Side-chain changes in a minibinder against an Aha1-like domain

The target was a protein containing an Activator of Hsp90 ATPase homologue 1/2-like C-terminal domain. The site was mainly a face of beta sheet, together with the N-terminal tail and nearby loops. All outcomes here are predictions drawn from modeled target and binder complexes, with nothing measured.

Target sequence: MSDTSIAVTRILDATPDAIFDVLSNPERHHEIDGSGTVVSDDHTDRVQAVGDVFRMNMSTEAMGDYQTDNHVIGFDQNKLIAWKTAPAGEEPPGWQWVWELNATDSSTTEVTLSYDWSAMDPKLAQKLGMPVISHDDLEASLKKLGATAGP

Starting binder, 93 residues: DKEKFLEELKAEFKEELKKHKFSSYQEYKKEMEKIATEMIKAKLFEANDSYKIEEINIFVSSKEDYYTIYLTIGGKTFKLEIDKKKLEEALKQ

In silico complex, binder last:
Amino acid sequence: MSDTSIAVTRILDATPDAIFDVLSNPERHHEIDGSGTVVSDDHTDRVQAVGDVFRMNMSTEAMGDYQTDNHVIGFDQNKLIAWKTAPAGEEPPGWQWVWELNATDSSTTEVTLSYDWSAMDPKLAQKLGMPVISHDDLEASLKKLGATAGP
Amino acid sequence: DKEKFLEELKAEFKEELKKHKFSSYQEYKKEMEKIATEMIKAKLFEANDSYKIEEINIFVSSKEDYYTIYLTIGGKTFKLEIDKKKLEEALKQ
Repeated sequence: MSDTSIAVTRILDATPDAIFDVLSNPERHHEIDGSGTVVSDDHTDRVQAVGDVFRMNMSTEAMGDYQTDNHVIGFDQNKLIAWKTAPAGEEPPGWQWVWELNATDSSTTEVTLSYDWSAMDPKLAQKLGMPVISHDDLEASLKKLGATAGP
Repeated sequence: DKEKFLEELKAEFKEELKKHKFSSYQEYKKEMEKIATEMIKAKLFEANDSYKIEEINIFVSSKEDYYTIYLTIGGKTFKLEIDKKKLEEALKQ
């Protein structure tokens, strides 16, 4: 675990296409959110390409209700999806999410989730209390993803 | 040949980074995506490649021992891994 990123890896009992189907569909992200902060999507479509933007409704005790815009920066069907997150209407301050999928056999997939804020202004990162999402929250998200995408 | 392209790209990217002096760690990370993008555009132009430049996207992730550069061309993503210690040693001079 580095000072500016967290990566968690888990082998899930689901195929890459089943997992990617959930990850590329923002309507389903609340089902797999281990942090408890994702409420719902805001009129999203399935992600299809780099450059897509999807808006999410979020809630925390500290900030109340707010929205984020997620700018897709990586997309490889059944292998990788990644985005930079920003408060809605603002430019991304420098934190990003990278999901990587590697089939391990016919029914299982190794999934790595990387949460990386290394591009953020250090003063802003300190103000926001980065990392806002813990290692345990990321592990919980992988477990939920496996339960959601699995048979 | 994708493997040969990737190895040549990795070597050229490392050499290009040595030419740049960064005033801070954050400037360094912010500019890596820009530098890699410009270098790849130039290489594809020289090769008269059929890929459109607008279809290329690059981003960098900082892992424990590596910087991983993700290159998307035509909806496929390739990885370049650059050892952090070796890169930082090369960039100090």

At the start, the binder's first strand made backbone hydrogen bonds to the target's Ser5, Gln96 and Asp116. Its other strands lay over the region around the target's Leu80, and its second helix met the loop from Ser118 to Pro122. Each step was compared with the parent, meaning the best design up to that point.

Step 1, V60F/Y70E, gave a predicted loss. In the parent, the binder's Val60 made a backbone hydrogen bond to the target's Gln96, while Tyr70, on the second strand, rested against the target's Leu80, Val98 and Glu100 and hydrogen bonded to the last. The variant could not be placed reliably. Glutamate would remove an aromatic surface and bring negative charge near Glu100, but the bulkier residue at 60 may also have mattered.

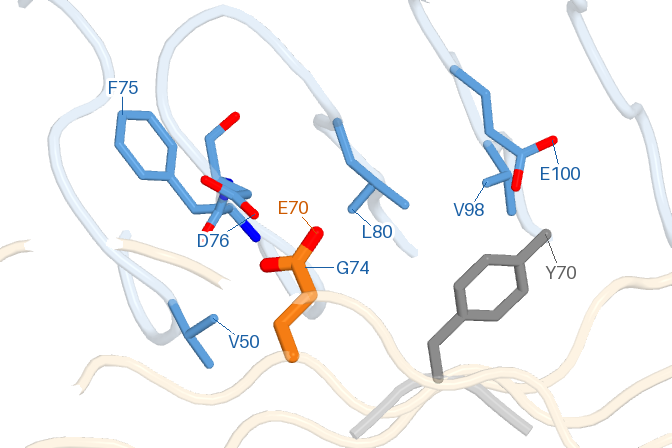
Y70E overlaid on the parent's pose near the target's Leu80, Val98 and Glu100, with the old side chain gray, the new one orange and target residues blue. Each close-up shows one of several predicted models, with close polar atoms joined by dashes; the description keeps to bonds found in a majority of the models.

Step 2, Q26L/T77N, also came out as a predicted loss. The binder's Gln26, on the second helix, had hydrogen bonded to the backbone of the target's Ala119 and Met120. Thr77, on the third strand, had leaned on the target's Asp76 and Leu80. Leucine has no side-chain hydrogen bonding groups, and asparagine lacks threonine's strand-friendly branching, but without a trustworthy pose neither could be singled out.

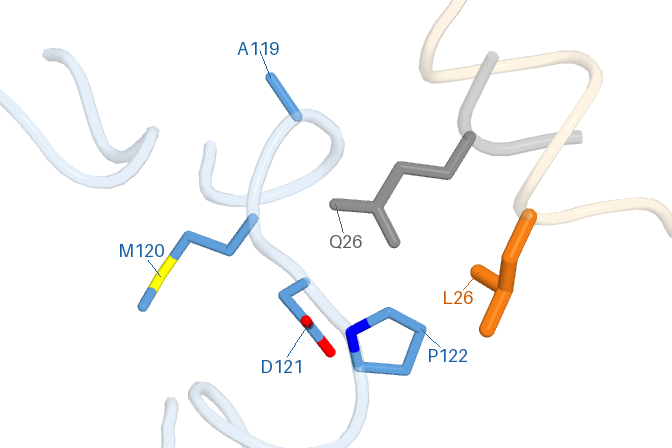
Q26L beside the target's Ala119, Met120, Asp121 and Pro122.

With T72N/T77V, step 3 produced a predicted gain and became the parent. On the binder's second strand, Asn72 kept threonine's contact with the target's Val50 and added a hydrogen bond to the backbone of Phe75. The binder's Val77 preserved the backbone bond to the target's Asp76 and the packing against Asp76 and Leu80. Trading a hydroxyl for a methyl plausibly suited that leucine, though either change could have supplied the benefit.

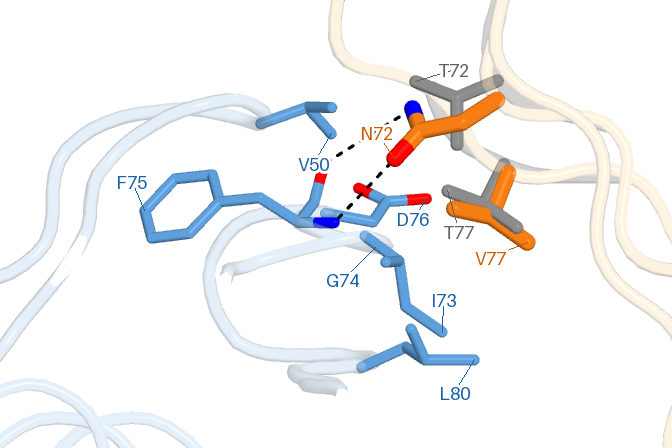
T77V and T72N with the target's Val50, Phe75, Asp76 and Leu80.

Step 4, F59G/V60G, caused a large predicted loss, and no dependable pose emerged. The binder's Phe59, on the first strand, had covered a nonpolar patch formed by the target's Ile73, Gly74, Ala82 and Val98. Glycine offered nothing to cover it with, and consecutive glycines probably also loosened the strand that bonded to the target's Gln96.

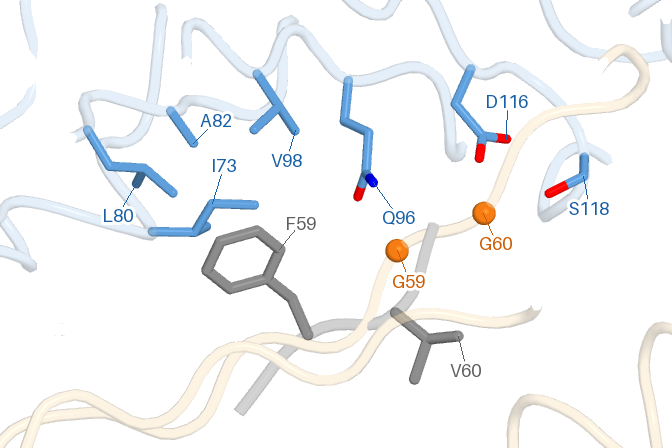
F59G/V60G overlaid on the parent's pose near the target's Ile73, Ala82, Gln96 and Val98.

For step 5, Q26H/F59I/K76E, the result was a predicted loss, again with an uncertain pose. Isoleucine remained hydrophobic but lacked the flat ring of the binder's Phe59. Histidine may not have reproduced Gln26's bonds to the target loop, and the binder's Lys76, which had only grazed the target's Asp76, became an acid near an acid. Any of these could have contributed.

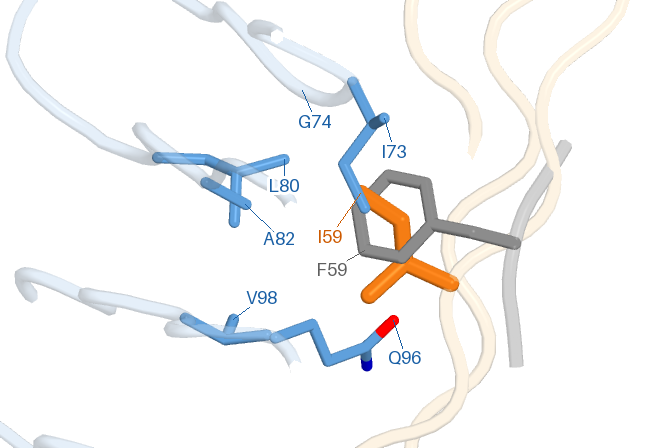
F59I among the target's Ile73, Gly74, Ala82 and Val98.

Step 6, Y25K/S61V, brought a predicted gain and was carried forward. On the first strand, the binder's Ser61 had hardly reached the target in the parent, whereas Val61 sat against the target's Asp116. Valine also favors strand geometry, which may have helped. On the helix, Lys25 gave up tyrosine's contacts with the target's Ser118 and found no lasting partner. The binder's Lys29 picked up a salt bridge to Asp116 and a hydrogen bond to Ser118, while its Gln26 let go of the target's Ala119 and Met120.

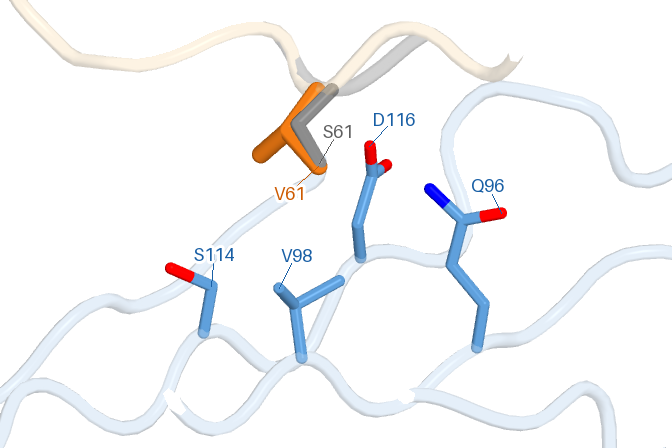
S61V next to the target's Gln96, Val98, Ser114 and Asp116.

In step 7, F59W alone led to a predicted loss. The binder's tryptophan touched the same target patch as phenylalanine and reached Leu80 as well, so missing contacts did not explain the result. The larger ring may have fitted less comfortably between the two sheets.

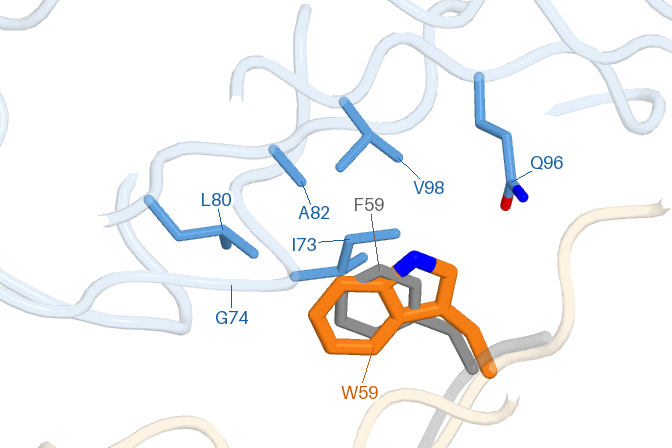
F59W against the target's Ile73, Gly74, Leu80, Ala82 and Val98.

A large predicted loss followed V60Y in step 8, and the model could not settle on a pose. The binder's Val60 had contacted the target only through its backbone, at Gln96. Its side chain therefore probably served the binder's own packing, where tyrosine could have disturbed the strand. This suggested that phenylalanine at the same position had contributed to the loss in step 1.

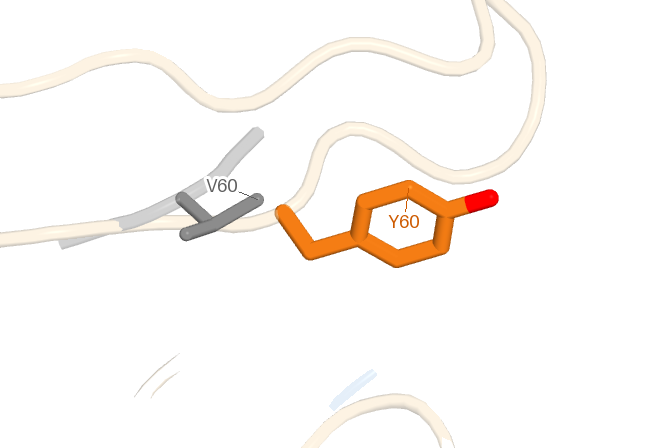
V60Y overlaid on the parent's pose, with no target residue close enough to be drawn.

Step 9, K29V, yielded a predicted gain and became the new parent. The binder's Lys29 had made a salt bridge to the target's Asp116 and a hydrogen bond to Ser118, yet valine merely brushed Ser118. Meanwhile the binder's Gln26 regained its bond to the backbone of the target's Ala119 and lay against Ala119 and Met120. A shorter side chain may have let the helix settle against the loop, outweighing the lost charge pair.

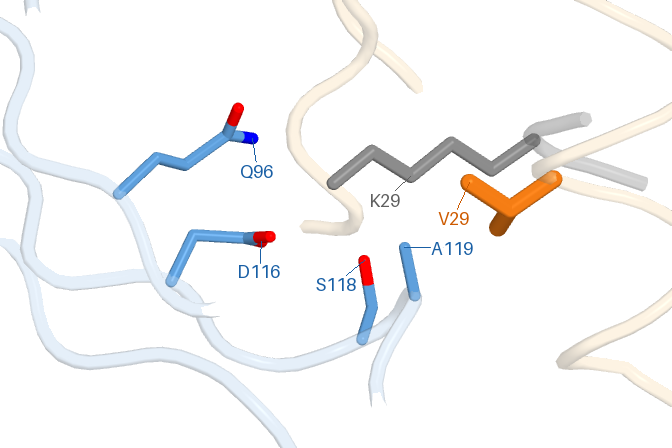
K29V near the target's Asp116, Ser118 and Ala119.

Q26T, in step 10, left predicted binding essentially unchanged and was not kept. The binder's threonine still touched the target's Ala119 but lacked glutamine's bond to that backbone and its contact with Met120. Those interactions appeared dispensable in this parent.

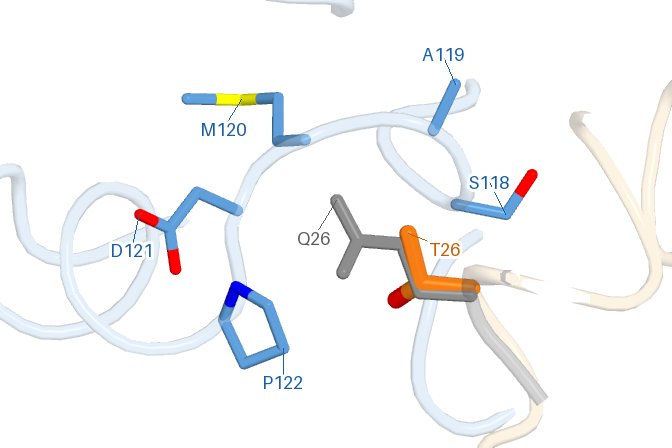
Q26T beside the target's loop from Ser118 to Pro122.

Step 11, N57V, was likewise neutral in the prediction, so the parent stayed. On the binder's first strand, valine retained the packing against the target's Val50 and Ile73 but lost asparagine's bond to the Ile73 backbone. The binder's Asn72 bonded to that backbone instead, perhaps compensating. On the helix, the binder's Gln26 lost its loop contacts while Val29 moved onto the target's Ser118.

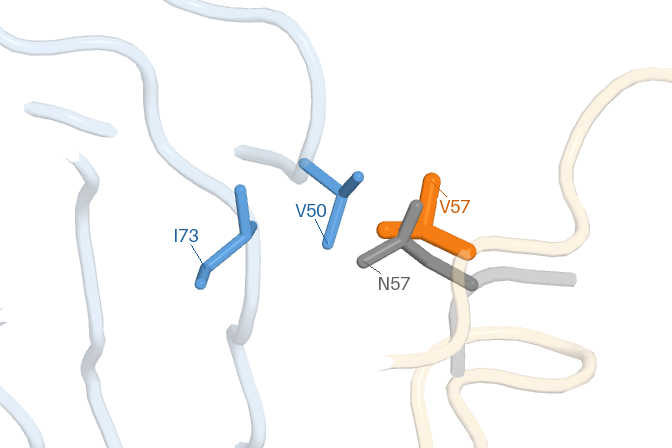
N57V with the target's Val50 and Ile73.

Step 12, F59W/S62Y, resulted in a large predicted loss. The binder's Trp59 again reached the target's Leu80, but this time lost Val98. Further along the strand, Tyr62 kept the backbone bonds to the target's Ser5 and Asp116 and leaned on Ser118, but dropped the bond to Ser2. The binder's Gln26 also slipped off the target's Met120. Tryptophan had already been unfavorable alone, and tyrosine may have added to the cost, although the parent had changed since then.

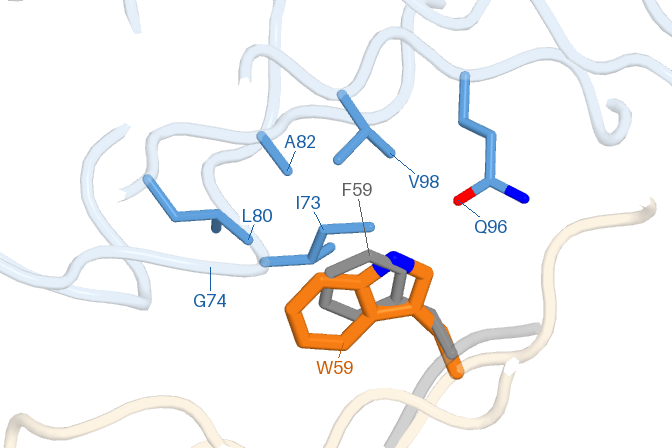
F59W over the target's Ile73, Gly74, Leu80 and Ala82.

The outcome of step 13, F59H/K76M, was a large predicted loss with no reliable placement. Methionine removed a like-charge pairing between the binder's Lys76 and the target's Lys79, which should have been harmless. The likelier cause was the polar histidine ring replacing the binder's Phe59 on the nonpolar patch, though that change was not tested alone.

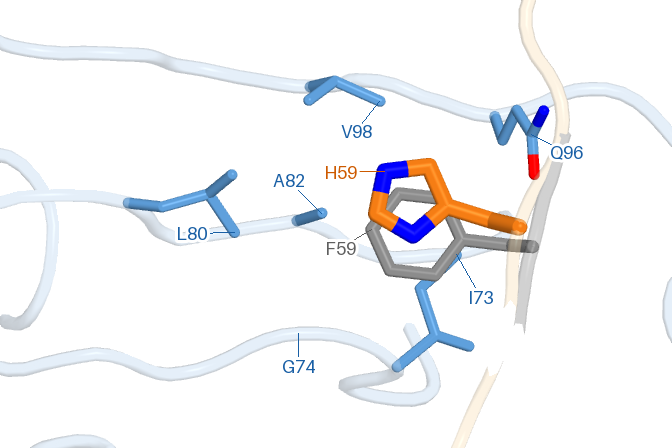
F59H overlaid on the parent's pose near the target's Ile73, Gly74, Ala82 and Val98.

Step 14, Q26S/S62E/D65G, delivered a predicted gain, and all three changes were carried forward. The binder's Glu62 kept the backbone bonds to the target's Ser5 and Asp116, lay against Ser2, and hydrogen bonded to both the side chain and backbone of Thr4. It sat near the target's acidic Asp3, but the binder's Lys25 now formed a salt bridge with that residue, and its Lys63 gained a backbone bond to Ser2. The binder's Ser26 and Val29 rested on the target's Ala119 and Ser118, while Gly65, in a loop, stayed clear of the target, as aspartate had. Engaging the N-terminal tail was a plausible source of the gain, but no change was isolated.

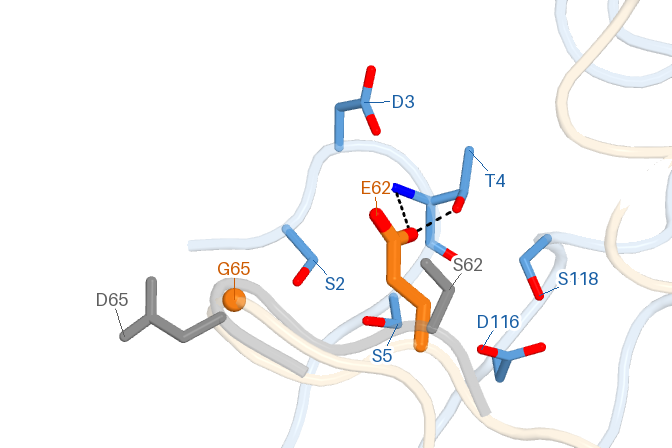
S62E and D65G, shown with the target's Ser2, Asp3, Thr4, Ser5 and Asp116.

K30L/K76R made no appreciable predicted difference in step 15 and was set aside. The binder's Leu30, on the second helix, touched the target's Ala119 just as lysine had, and Arg76 remained only marginally in contact with the target's Asp76. The binder's Glu64 lost its contacts with the target's Met1 and Ser2 at no evident cost.

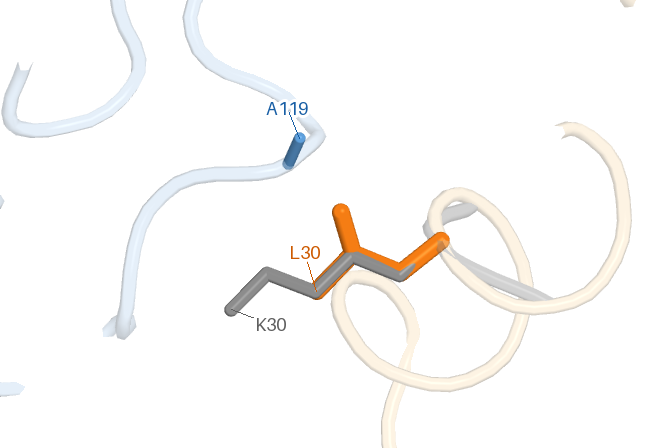
K30L next to the target's Ala119.

In step 16, S24N/Y28F/G74A came out level with the parent in predicted binding and was not adopted. None of these binder positions had held a lasting target contact, and afterward only Asn24 skimmed the target's Pro122. The binder's Ser26 gained a bond to the target's Ala119 backbone, while Lys63 and Glu64 lost bonds around the tail and the target's Ser114.

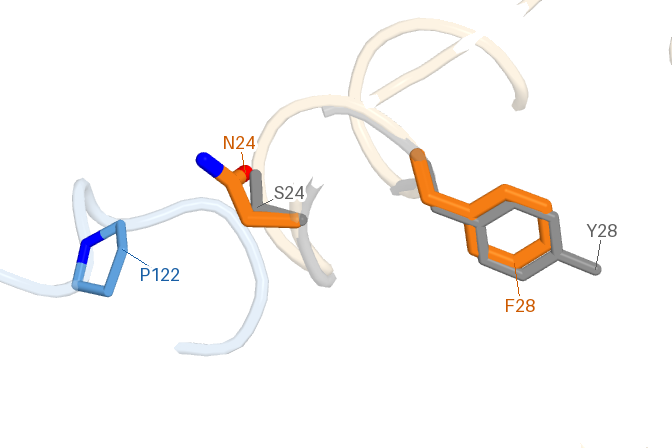
S24N and Y28F, shown with the target's Pro122.

Step 17, V29E/E62Q, gave a large predicted loss. The binder's Glu29 hydrogen bonded to the target's Ser118 but put negative charge beside Asp116, replacing valine's packing on Ser118 and Ala119. Gln62 escaped the like-charge pairing with the target's Asp3 and kept a bond to Thr4, yet lost the contacts with Ser2 and the Thr4 backbone. The binder's Lys25 also released Asp3 and Thr4. Repulsion and a looser hold on the tail were both credible causes.

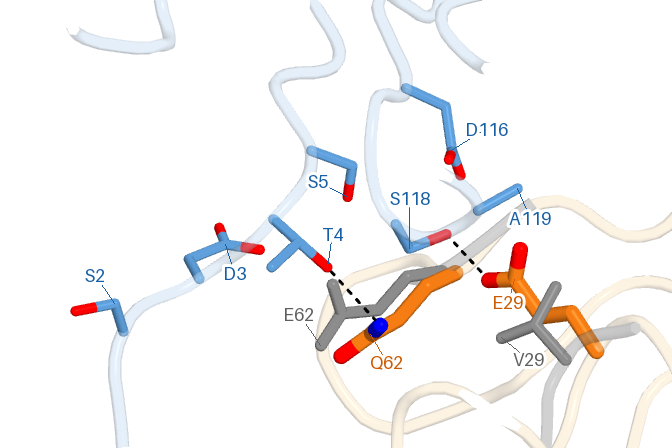
E62Q and V29E near the target's Asp3, Thr4, Asp116 and Ser118.

Step 18, K10E/E81R, left the prediction about where it was, and the parent was retained. These binder positions, on the first helix and third strand, had no persistent target contact before or after, which probably explained why reversing their charges mattered so little.

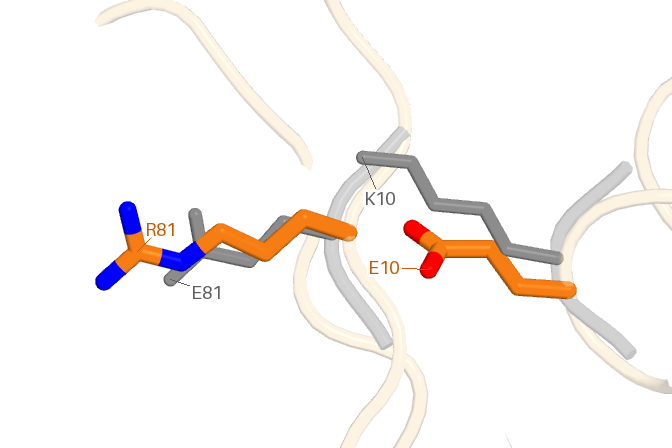
K10E and E81R, with no target residue near enough to be drawn.

The best design overall came from step 14. It carried Y25K/Q26S/K29V/S61V/S62E/D65G/T72N/T77V, had a confidently modeled interface, and represented a large predicted gain over the start.

Final binder: DKEKFLEELKAEFKEELKKHKFSSKSEYVKEMEKIATEMIKAKLFEANDSYKIEEINIFVVEKEGYYTIYLNIGGKVFKLEIDKKKLEEALKQ

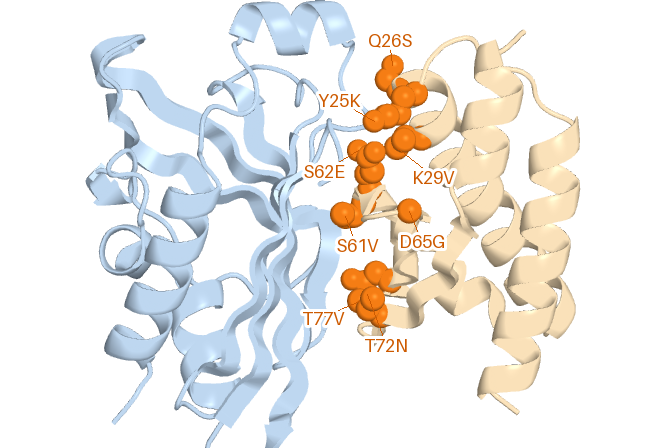
The whole final complex, with the target pale blue, the binder pale orange and side chains that differ from the start shown as orange spheres.

The predictions favored a binder whose first strand bonded through its backbone to the target's Ser5, Gln96 and Asp116. On that strand they favored phenylalanine at 59 over the target's Ile73, Gly74, Ala82 and Val98, and compact valines at 60 and 61. Every variant that replaced the binder's Phe59 or Val60 fared worse. Beside them, the best design placed Tyr70 and Val77 against the target's Leu80, Asn72 at the Phe75 backbone, and its own Lys63 and Lys79 against the target's Glu100.

Toward the target's tail, the favored arrangement had the binder's Glu62 bonding to Thr4 and its Lys25 pairing with Asp3. Against the target's Ser118 and Ala119, a small nonpolar residue at binder position 29 did better than lysine, and small polar residues sufficed at 26, while 30 and 57 tolerated nonpolar replacements. The clearest things to avoid were tryptophan at 59 and tyrosine at 60. On weaker evidence from combined changes, the predictions also disfavored glycine, isoleucine or histidine at 59, tyrosine at 62, and acids at 29 or 70 facing the target's Asp116 or Glu100.